# Self-Test: A Two-Helix Binder Against ADP-ribosylation factor-like protein 3

The target is ADP-ribosylation factor-like protein 3.

Target sequence: MGLLSFLRKILGSKTKEVKILLLGLDNAGKTTLLKGLAKEDIEHVTPTVGFNIKTVRSQGFRLNVWDIGGQRRIREYWKKYFNEVDVLIYMIDSSDKQRFEESGYELVMLLSEEELQDVPVLIFANKQDLENAANISEIIEAFNLTMLNNRAWQIQPCSATLKEGIKEGMEWIGQTMKKK

Starting binder: MSEEEELEEEKKEAMAEFKRHIRVLFKLIKMLKSVDPNDPKSYKRYMRYIRIAVRRIRELVEELKELEELLEEAQ

A model of the two together, with the target as the first chain:
Amino acid sequence: MGLLSFLRKILGSKTKEVKILLLGLDNAGKTTLLKGLAKEDIEHVTPTVGFNIKTVRSQGFRLNVWDIGGQRRIREYWKKYFNEVDVLIYMIDSSDKQRFEESGYELVMLLSEEELQDVPVLIFANKQDLENAANISEIIEAFNLTMLNNRAWQIQPCSATLKEGIKEGMEWIGQTMKKK
Amino acid sequence: MSEEEELEEEKKEAMAEFKRHIRVLFKLIKMLKSVDPNDPKSYKRYMRYIRIAVRRIRELVEELKELEELLEEAQ
């Protein structure tokens, strides 16, 4: 049973599409996760400004995926994707400690958007299979994640490459969305 | 798109980014006011993000000045 099918089973039958944002810095593992979630139903959408947003529709889910940072000209187009988001997945490369500050600030900026104010956040601490990966306590401290006290959030250690920890993240999403 | 139209669009994008960092700065300052005095690591973390926001704002102010000069030259 695929991971999106697993999540759909937790959520039960719905007529409304469930909208998920999958964001993080480049090289955080977003594409690997996306391929594991939606093996056969990939749709690419390239906005008029030339940035690369990947859209996948599968199992009643709509996933929009892009690199958070980079060129500012695309940030106005991000607002088109913030409406009616059900959950935000934020990917962190746990082994790239030099970019924790950059990634943390981008997360703070993202969560300052009014359209995302009440959106639950799942943080995947990805690449835990690597020897030098920061542990969860280190990441919570470096990203100051306790500041997220006004919303449902979770940090989940994982390896998208080894397909470890992802199902646990999907379970958290399902249980969190059922409480809405 | 003309050069003037491209510069105006870039100015709008820079202004929007400036406003985003201003919003972030105010949110961080508000959160800093509620930091437990017995938790200096949390204060340090917020101050780190505040410094980043200020730097980004300064850079955007300089860029907005340059864009305005280029727009005057394009007229």

Structures and outcomes here are all computed: each effect comes from a structure prediction model's view of the interface, and no experiment has confirmed any of them.

## Trial 1: R45Y + Y46Q + L60Y

On the binder's helix 2, R45 forms a salt bridge with the target's E141 and packs on E141 and N144. Y46 packs on the target's M147, and L60 only grazes R72. I'm tempted to drop R45Y + Y46Q + L60Y from the panel. Would that mean missing a better binder?

No, predicted binding is about the same, so the starting design stays the running best. Y45 packs on E141, A142 and N144, Q46 hydrogen-bonds to N144, and Y60 packs on R72. These new contacts may offset the lost salt bridge.

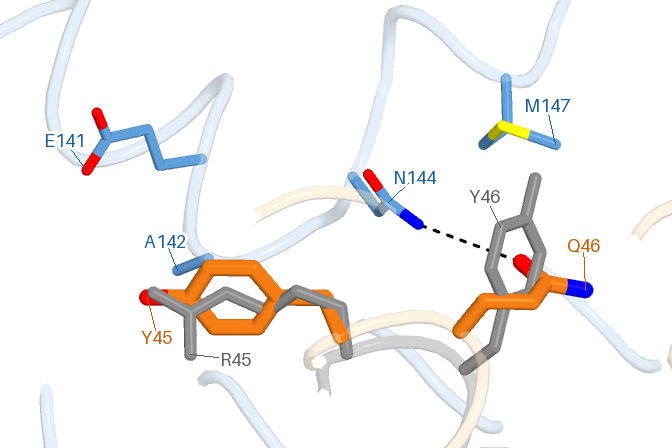
Close-up of R45Y + Y46Q with the target's E141, A142, N144 and M147; the old side chains are gray, the new ones orange and the target's residues blue. The close-ups each come from a single predicted structure, whose polar contacts are dashed; the discussion ignores those that don't recur across predictions.

## Trial 2: E9M + K12R + K41N

E9 and K12, on the binder's helix 1, have no steady contact with the target. K41, on helix 2, comes only marginally near the target's E141. Kindly let me know what you would expect E9M + K12R + K41N to do to the strength of binding, if anything.

Probably strengthen it, by the model's estimate; all three mutations carry forward in the new running best. Yet M9 and R12 still touch nothing steadily, and N41 is no closer to E141 than lysine was. The contacts don't explain the gain.

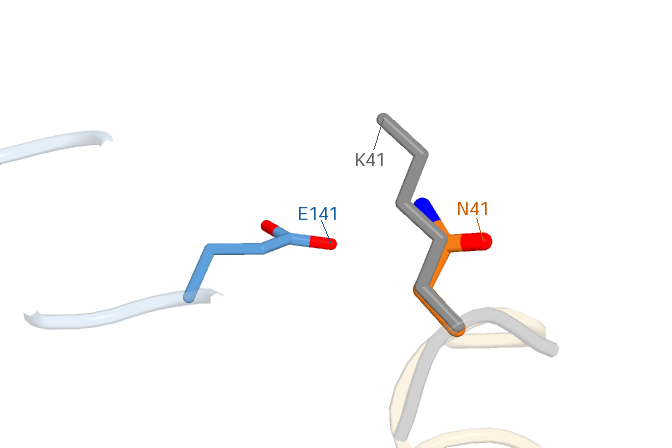
Close-up of K41N with the target's E141.

## Trial 3: L28F

L28, on the binder's helix 1, lightly touches the target's V108 and M147. Classify the effect of L28F on binding to the target as increased, decreased, or unchanged.

Decreased, and by a wide margin in the prediction; the running best keeps L28. F28 packs more fully on V108 and M147, but the binder's K27, R45 and R48 lose packing on S112, E141 and E101. The bulkier ring may cost more around it than it earns.

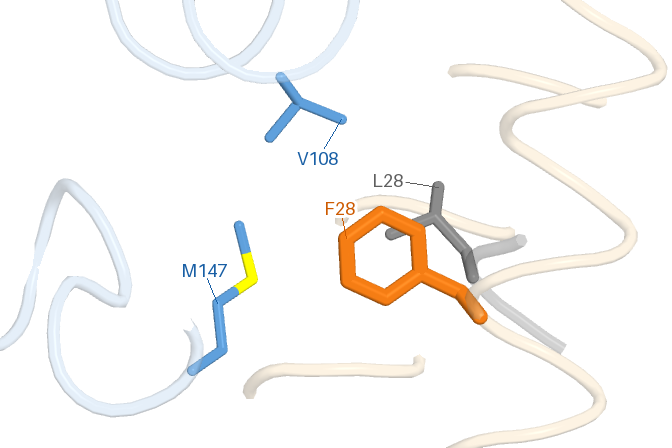
Close-up of L28F with the target's V108 and M147.

## Trial 4: A14I + E17L + R20K

All three sites are on the binder's helix 1. A14 barely meets the target's R72. E17 packs on R72 and forms a salt bridge with R75. R20 packs on R75 and M109 and forms a salt bridge with E76. Does A14I + E17L + R20K make the binder–target association less stable?

Yes, the modelled association becomes less stable, and the running best is unchanged. I14 has no steady contact, L17 packs on R72 and R75, and K20 pairs with E113 instead of E76. A likely factor is that leucine gives up a negative charge beside two arginines, though the trial can't isolate it.

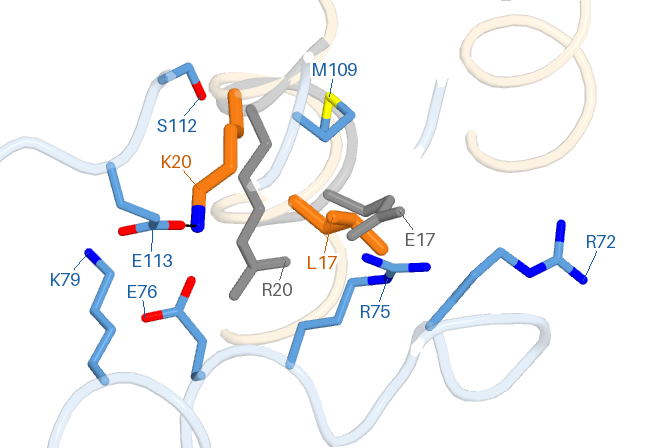
Close-up of E17L + R20K with the target's R72, R75, E76, K79, M109, S112 and E113.

## Trial 5: E17P + R45T + Y49H

E17 still packs on the target's R72 and pairs with R75. On helix 2, R45 forms a salt bridge with E141 and a hydrogen bond with N144, while Y49 packs on G104, Y105, V108, F143 and M147. Does E17P + R45T + Y49H weaken or strengthen binding to the target?

Weakens, and heavily, according to the prediction; none of the three is kept. P17 touches only R72, T45 only N144, and H49 only G104 and Y105. The combined loss of charge pairing and packing plausibly matters, but no single mutation can be blamed.

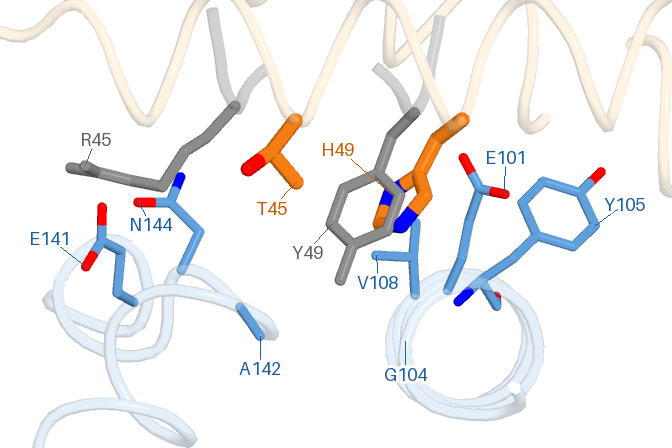
Close-up of R45T + Y49H with the target's E101, G104, Y105, V108, E141, A142 and N144.

## Trial 6: E13S + R56V + L60V

On helix 1, the binder's E13 packs on the target's R73. On helix 2, R56 packs on Y105 and L60 just brushes R72. I'm tempted to drop E13S + R56V + L60V from the panel. Would that mean missing a better binder?

No, drop it; predicted binding declines sharply and the running best stands. S13 hydrogen-bonds to E76, while V56 and V60 merely skim R72. Valine is probably too short to replace the arginine's packing on Y105, though the salt bridge between the binder's E10 and R72 disappears too.

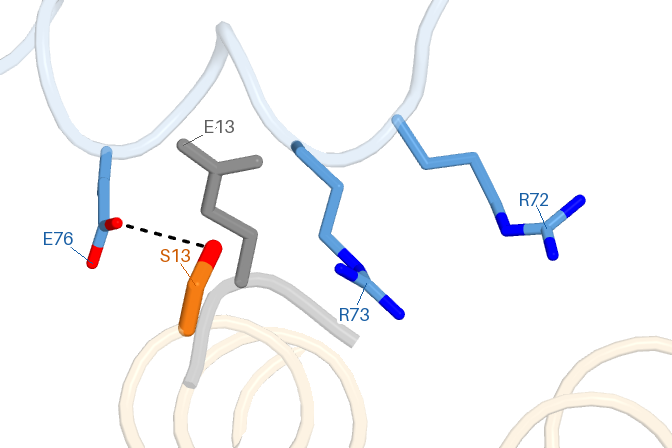
Close-up of E13S with the target's R72, R73 and E76.

## Trial 7: K27L

K27, on the binder's helix 1, packs on the target's S112. Kindly let me know what you would expect K27L to do to the strength of binding, if anything.

Probably strengthen it, the model suggests; K27L joins the running best. L27 still packs on S112, and the binder's R23 now does so as well, although R45 loses its salt bridge with E141. Leucine may suit this spot because it packs without bringing a charge into the contact.

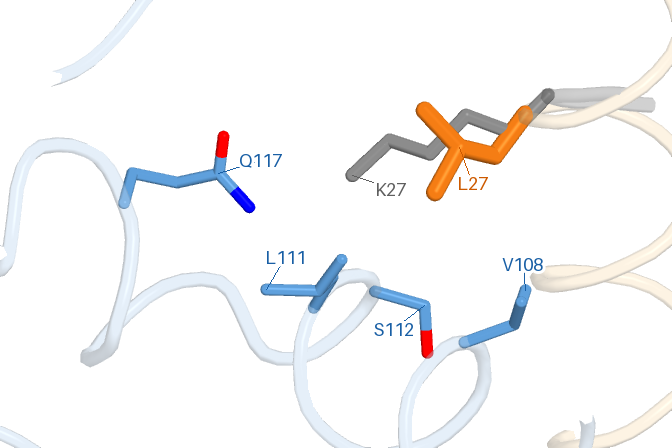
Close-up of K27L with the target's V108, L111, S112 and Q117.

## Trial 8: E13A

E13, on the binder's helix 1, now packs on the target's R72 and R73 and forms a salt bridge with R73. Classify the effect of E13A on binding to the target as increased, decreased, or unchanged.

Unchanged, or nearly so, in the prediction; the running best keeps E13. A13 still packs on both arginines, and the binder's E6 picks up a salt bridge with R73. That replacement charge pair may explain why so little changes.

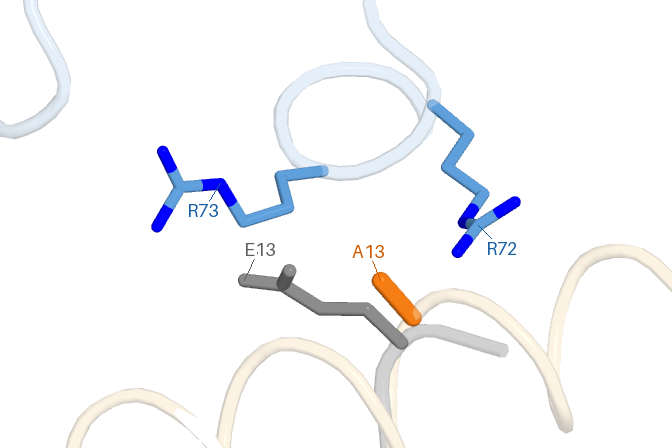
Close-up of E13A with the target's R72 and R73.

## Trial 9: V24F

V24, on the binder's helix 1, packs on the target's Y105 and M109. Does V24F make the binder–target association less stable?

Yes, the association is predicted to become far less stable, so V24 remains in the running best. F24 reaches more of the target, adding V108 and S112, but the binder's R20 loses its salt bridge with E76. The ring is probably too large for this spot.

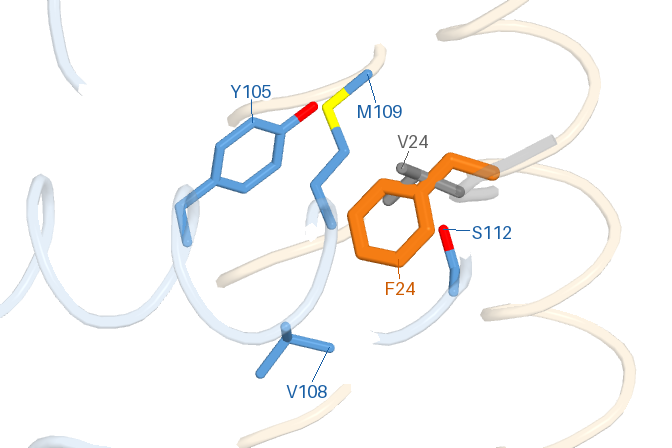
Close-up of V24F with the target's Y105, V108, M109 and S112.

## Trial 10: L27P

L27, the leucine gained in trial 7, packs on the target's S112 from helix 1. Does L27P weaken or strengthen binding to the target?

Weakens, by the model's reckoning; L27 stays in the running best. P27 has no steady contact, and neighboring L28 stops packing on V108. Proline tends to disrupt helices, which may be what pulls this stretch away.

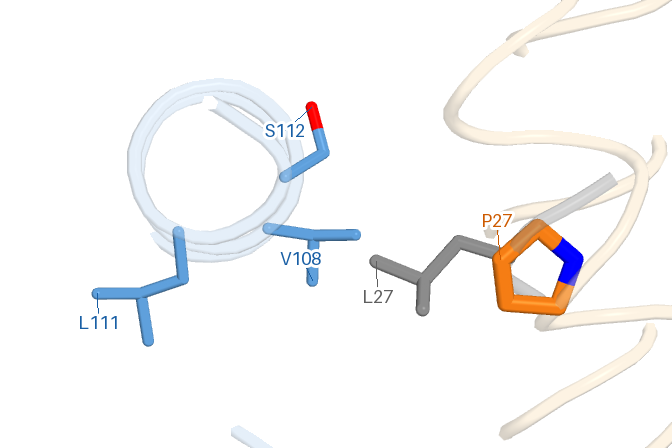
Close-up of L27P with the target's V108, L111 and S112.

## Trial 11: L28K + R45Q + E63D

On helix 1, the binder's L28 packs on the target's V108. On helix 2, R45 packs on E141 and N144 and hydrogen-bonds to N144, while E63 forms a salt bridge with R72. I'm tempted to drop L28K + R45Q + E63D from the panel. Would that mean missing a better binder?

No, drop it; binding is predicted to decline steeply, leaving the running best as it was. The model can't place this version reliably, so there are no new contacts to read. Lysine puts a charge where leucine packed on a nonpolar valine, a plausible but unisolated cause.

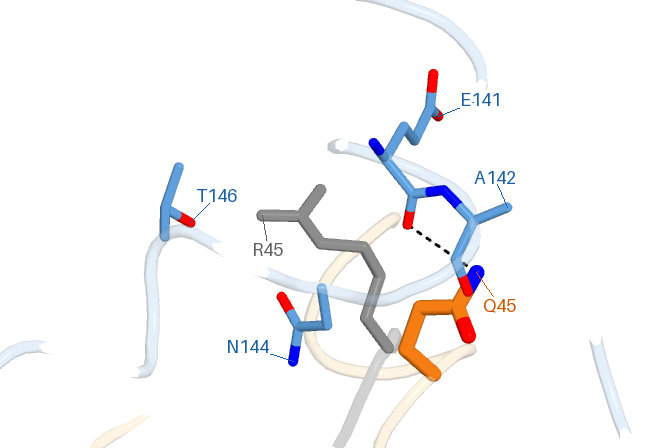
Close-up of R45Q with the target's E141, A142, N144 and T146.

## Trial 12: E17D + V24A + R48I

On helix 1, the binder's E17 packs on the target's R72 and pairs with R75, and V24 packs on Y105 and M109. On helix 2, R48 hydrogen-bonds to the backbone of A142. Kindly let me know what you would expect E17D + V24A + R48I to do to the strength of binding, if anything.

Probably strengthen it, on the computed evidence; all three enter the running best. D17 keeps only the R72 contact, A24 still packs on Y105 and M109, and I48 packs on E101. The binder's S42 and R45 also gain hydrogen bonds to N144 and the backbone of E141. Alanine's small size may suit position 24, but the gain can't be assigned to one mutation.

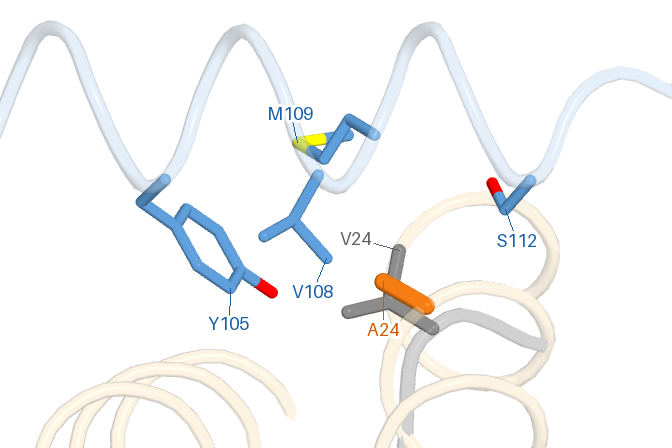
Close-up of V24A with the target's Y105, V108, M109 and S112.

## Trial 13: A14V + M31L + E72K

On helix 1, the binder's A14 hardly reaches the target's R72, and M31 packs on M147. E72, on helix 2, has no steady contact. Classify the effect of A14V + M31L + E72K on binding to the target as increased, decreased, or unchanged.

Unchanged, give or take, in the prediction; the running best stays put. V14 packs on R72, L31 keeps the M147 contact, and K72 touches nothing steadily. Leucine and methionine are both nonpolar and similar in size, which fits the small effect.

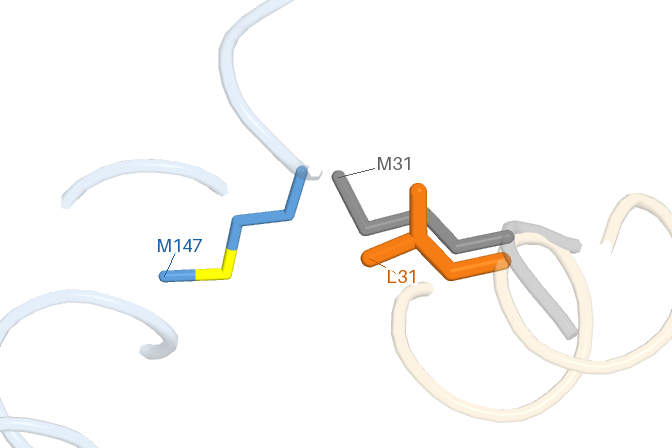
Close-up of M31L with the target's M147.

## Trial 14: R23Q + R56G + E63A

On helix 1, the binder's R23 forms a salt bridge with the target's E113, despite K79's like charge nearby. On helix 2, R56 packs on Y105 and E63 pairs with R72. Does R23Q + R56G + E63A make the binder–target association less stable?

Yes, much less stable, the model predicts; the running best holds. Q23, G56 and A63 leave only faint contacts with S112, Y105 and R72, and the binder shifts on the target. Losing two salt bridges at once is a likely contributor.

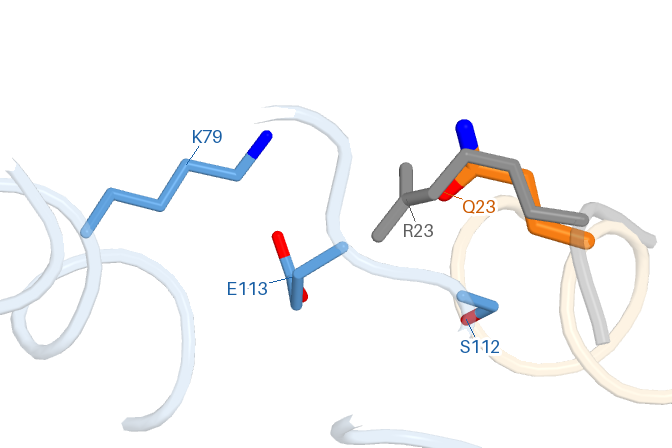
Close-up of R23Q with the target's K79, S112 and E113.

## Trial 15: S42Q + R45H + Y49F

These sites are on the binder's helix 2. S42 hydrogen-bonds to the target's N144. R45 packs on N144 and hydrogen-bonds to the backbone of E141. Y49 packs on G104, Y105, V108 and F143 and hydrogen-bonds to F143's backbone. Does S42Q + R45H + Y49F weaken or strengthen binding to the target?

Neither; predicted binding is steady, and the running best is unchanged. Q42 hydrogen-bonds to T146, H45 packs on E141 and A142, and F49 keeps all four of tyrosine's packing partners while adding E101. The retained aromatic ring may account for much of that steadiness.

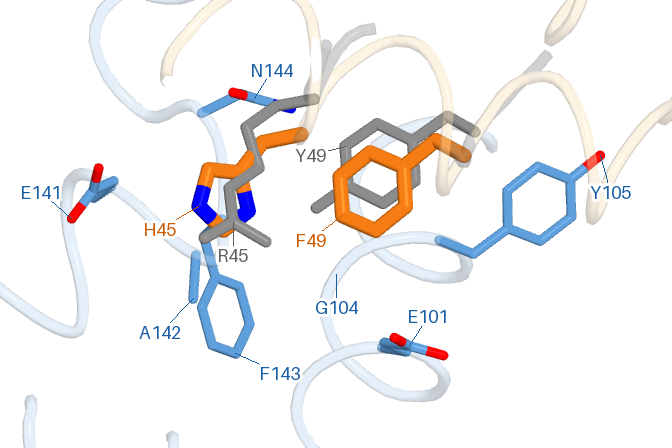
Close-up of R45H + Y49F with the target's E101, G104, Y105, E141, A142, F143 and N144.

## Trial 16: R23T + Y49V + A53Y

On helix 1, the binder's R23 pairs with the target's E113. On helix 2, Y49 packs on G104, Y105, V108 and F143, and A53 packs on Y105. I'm tempted to drop R23T + Y49V + A53Y from the panel. Would that mean missing a better binder?

No, drop it; predicted binding falls severely. T23 packs on S112, V49 has no steady contact, and Y53 packs on Y105, V108 and M109. Valine lacks the aromatic ring that covered this patch, and Y53's added contacts evidently don't compensate.

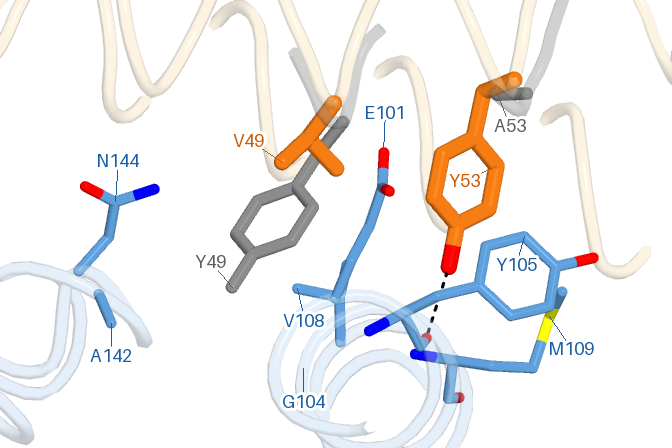
Close-up of Y49V + A53Y with the target's E101, G104, Y105, V108, M109, A142 and N144.

## The Overall Best

The best design is the one reached in trial 12, carrying E9M + K12R + E17D + V24A + K27L + K41N + R48I. It is predicted to bind far better than the starting design.

Final binder: MSEEEELEMEKREAMADFKRHIRALFLLIKMLKSVDPNDPNSYKRYMIYIRIAVRRIRELVEELKELEELLEEAQ

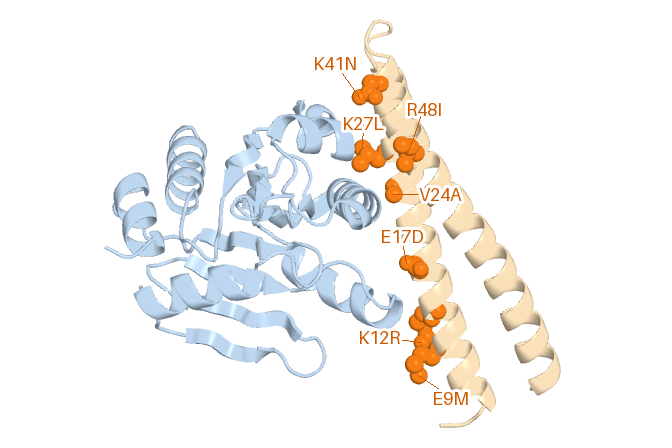
The whole final complex, with the target pale blue, the binder pale orange and the side chains that differ from the start shown as orange spheres.

## What This Target Wants from a Binder

The predictions favor a nonpolar center. Positions 24, 27, 28 and 31 on helix 1, with 49, 52 and 53 on helix 2, cover the target's Y105, V108, M109, S112 and M147. Size matters here: phenylalanine fares badly at 24 and 28, while leucine suits 27. Position 49 seems to want an aromatic ring, since phenylalanine is tolerated there but histidine and valine appear only in losing groups.

Around that center, the predictions favor matched charges. Acidic side chains at 10, 17 and 63 face the target's R72, and arginines at 20 and 23 pair with E76 and E113. Position 13 is more forgiving, as alanine alone changes little. Keeping R56 against Y105 also looks prudent, though its replacements were tested only in groups. Position 45 tolerates tyrosine or histidine within some groups, so arginine isn't clearly essential.

What to avoid, on this evidence, is proline in helix 1, bulky rings at tight positions, and the loss of several charge pairs at once. The gain from trial 2 is a caution: contacts alone don't account for every prediction.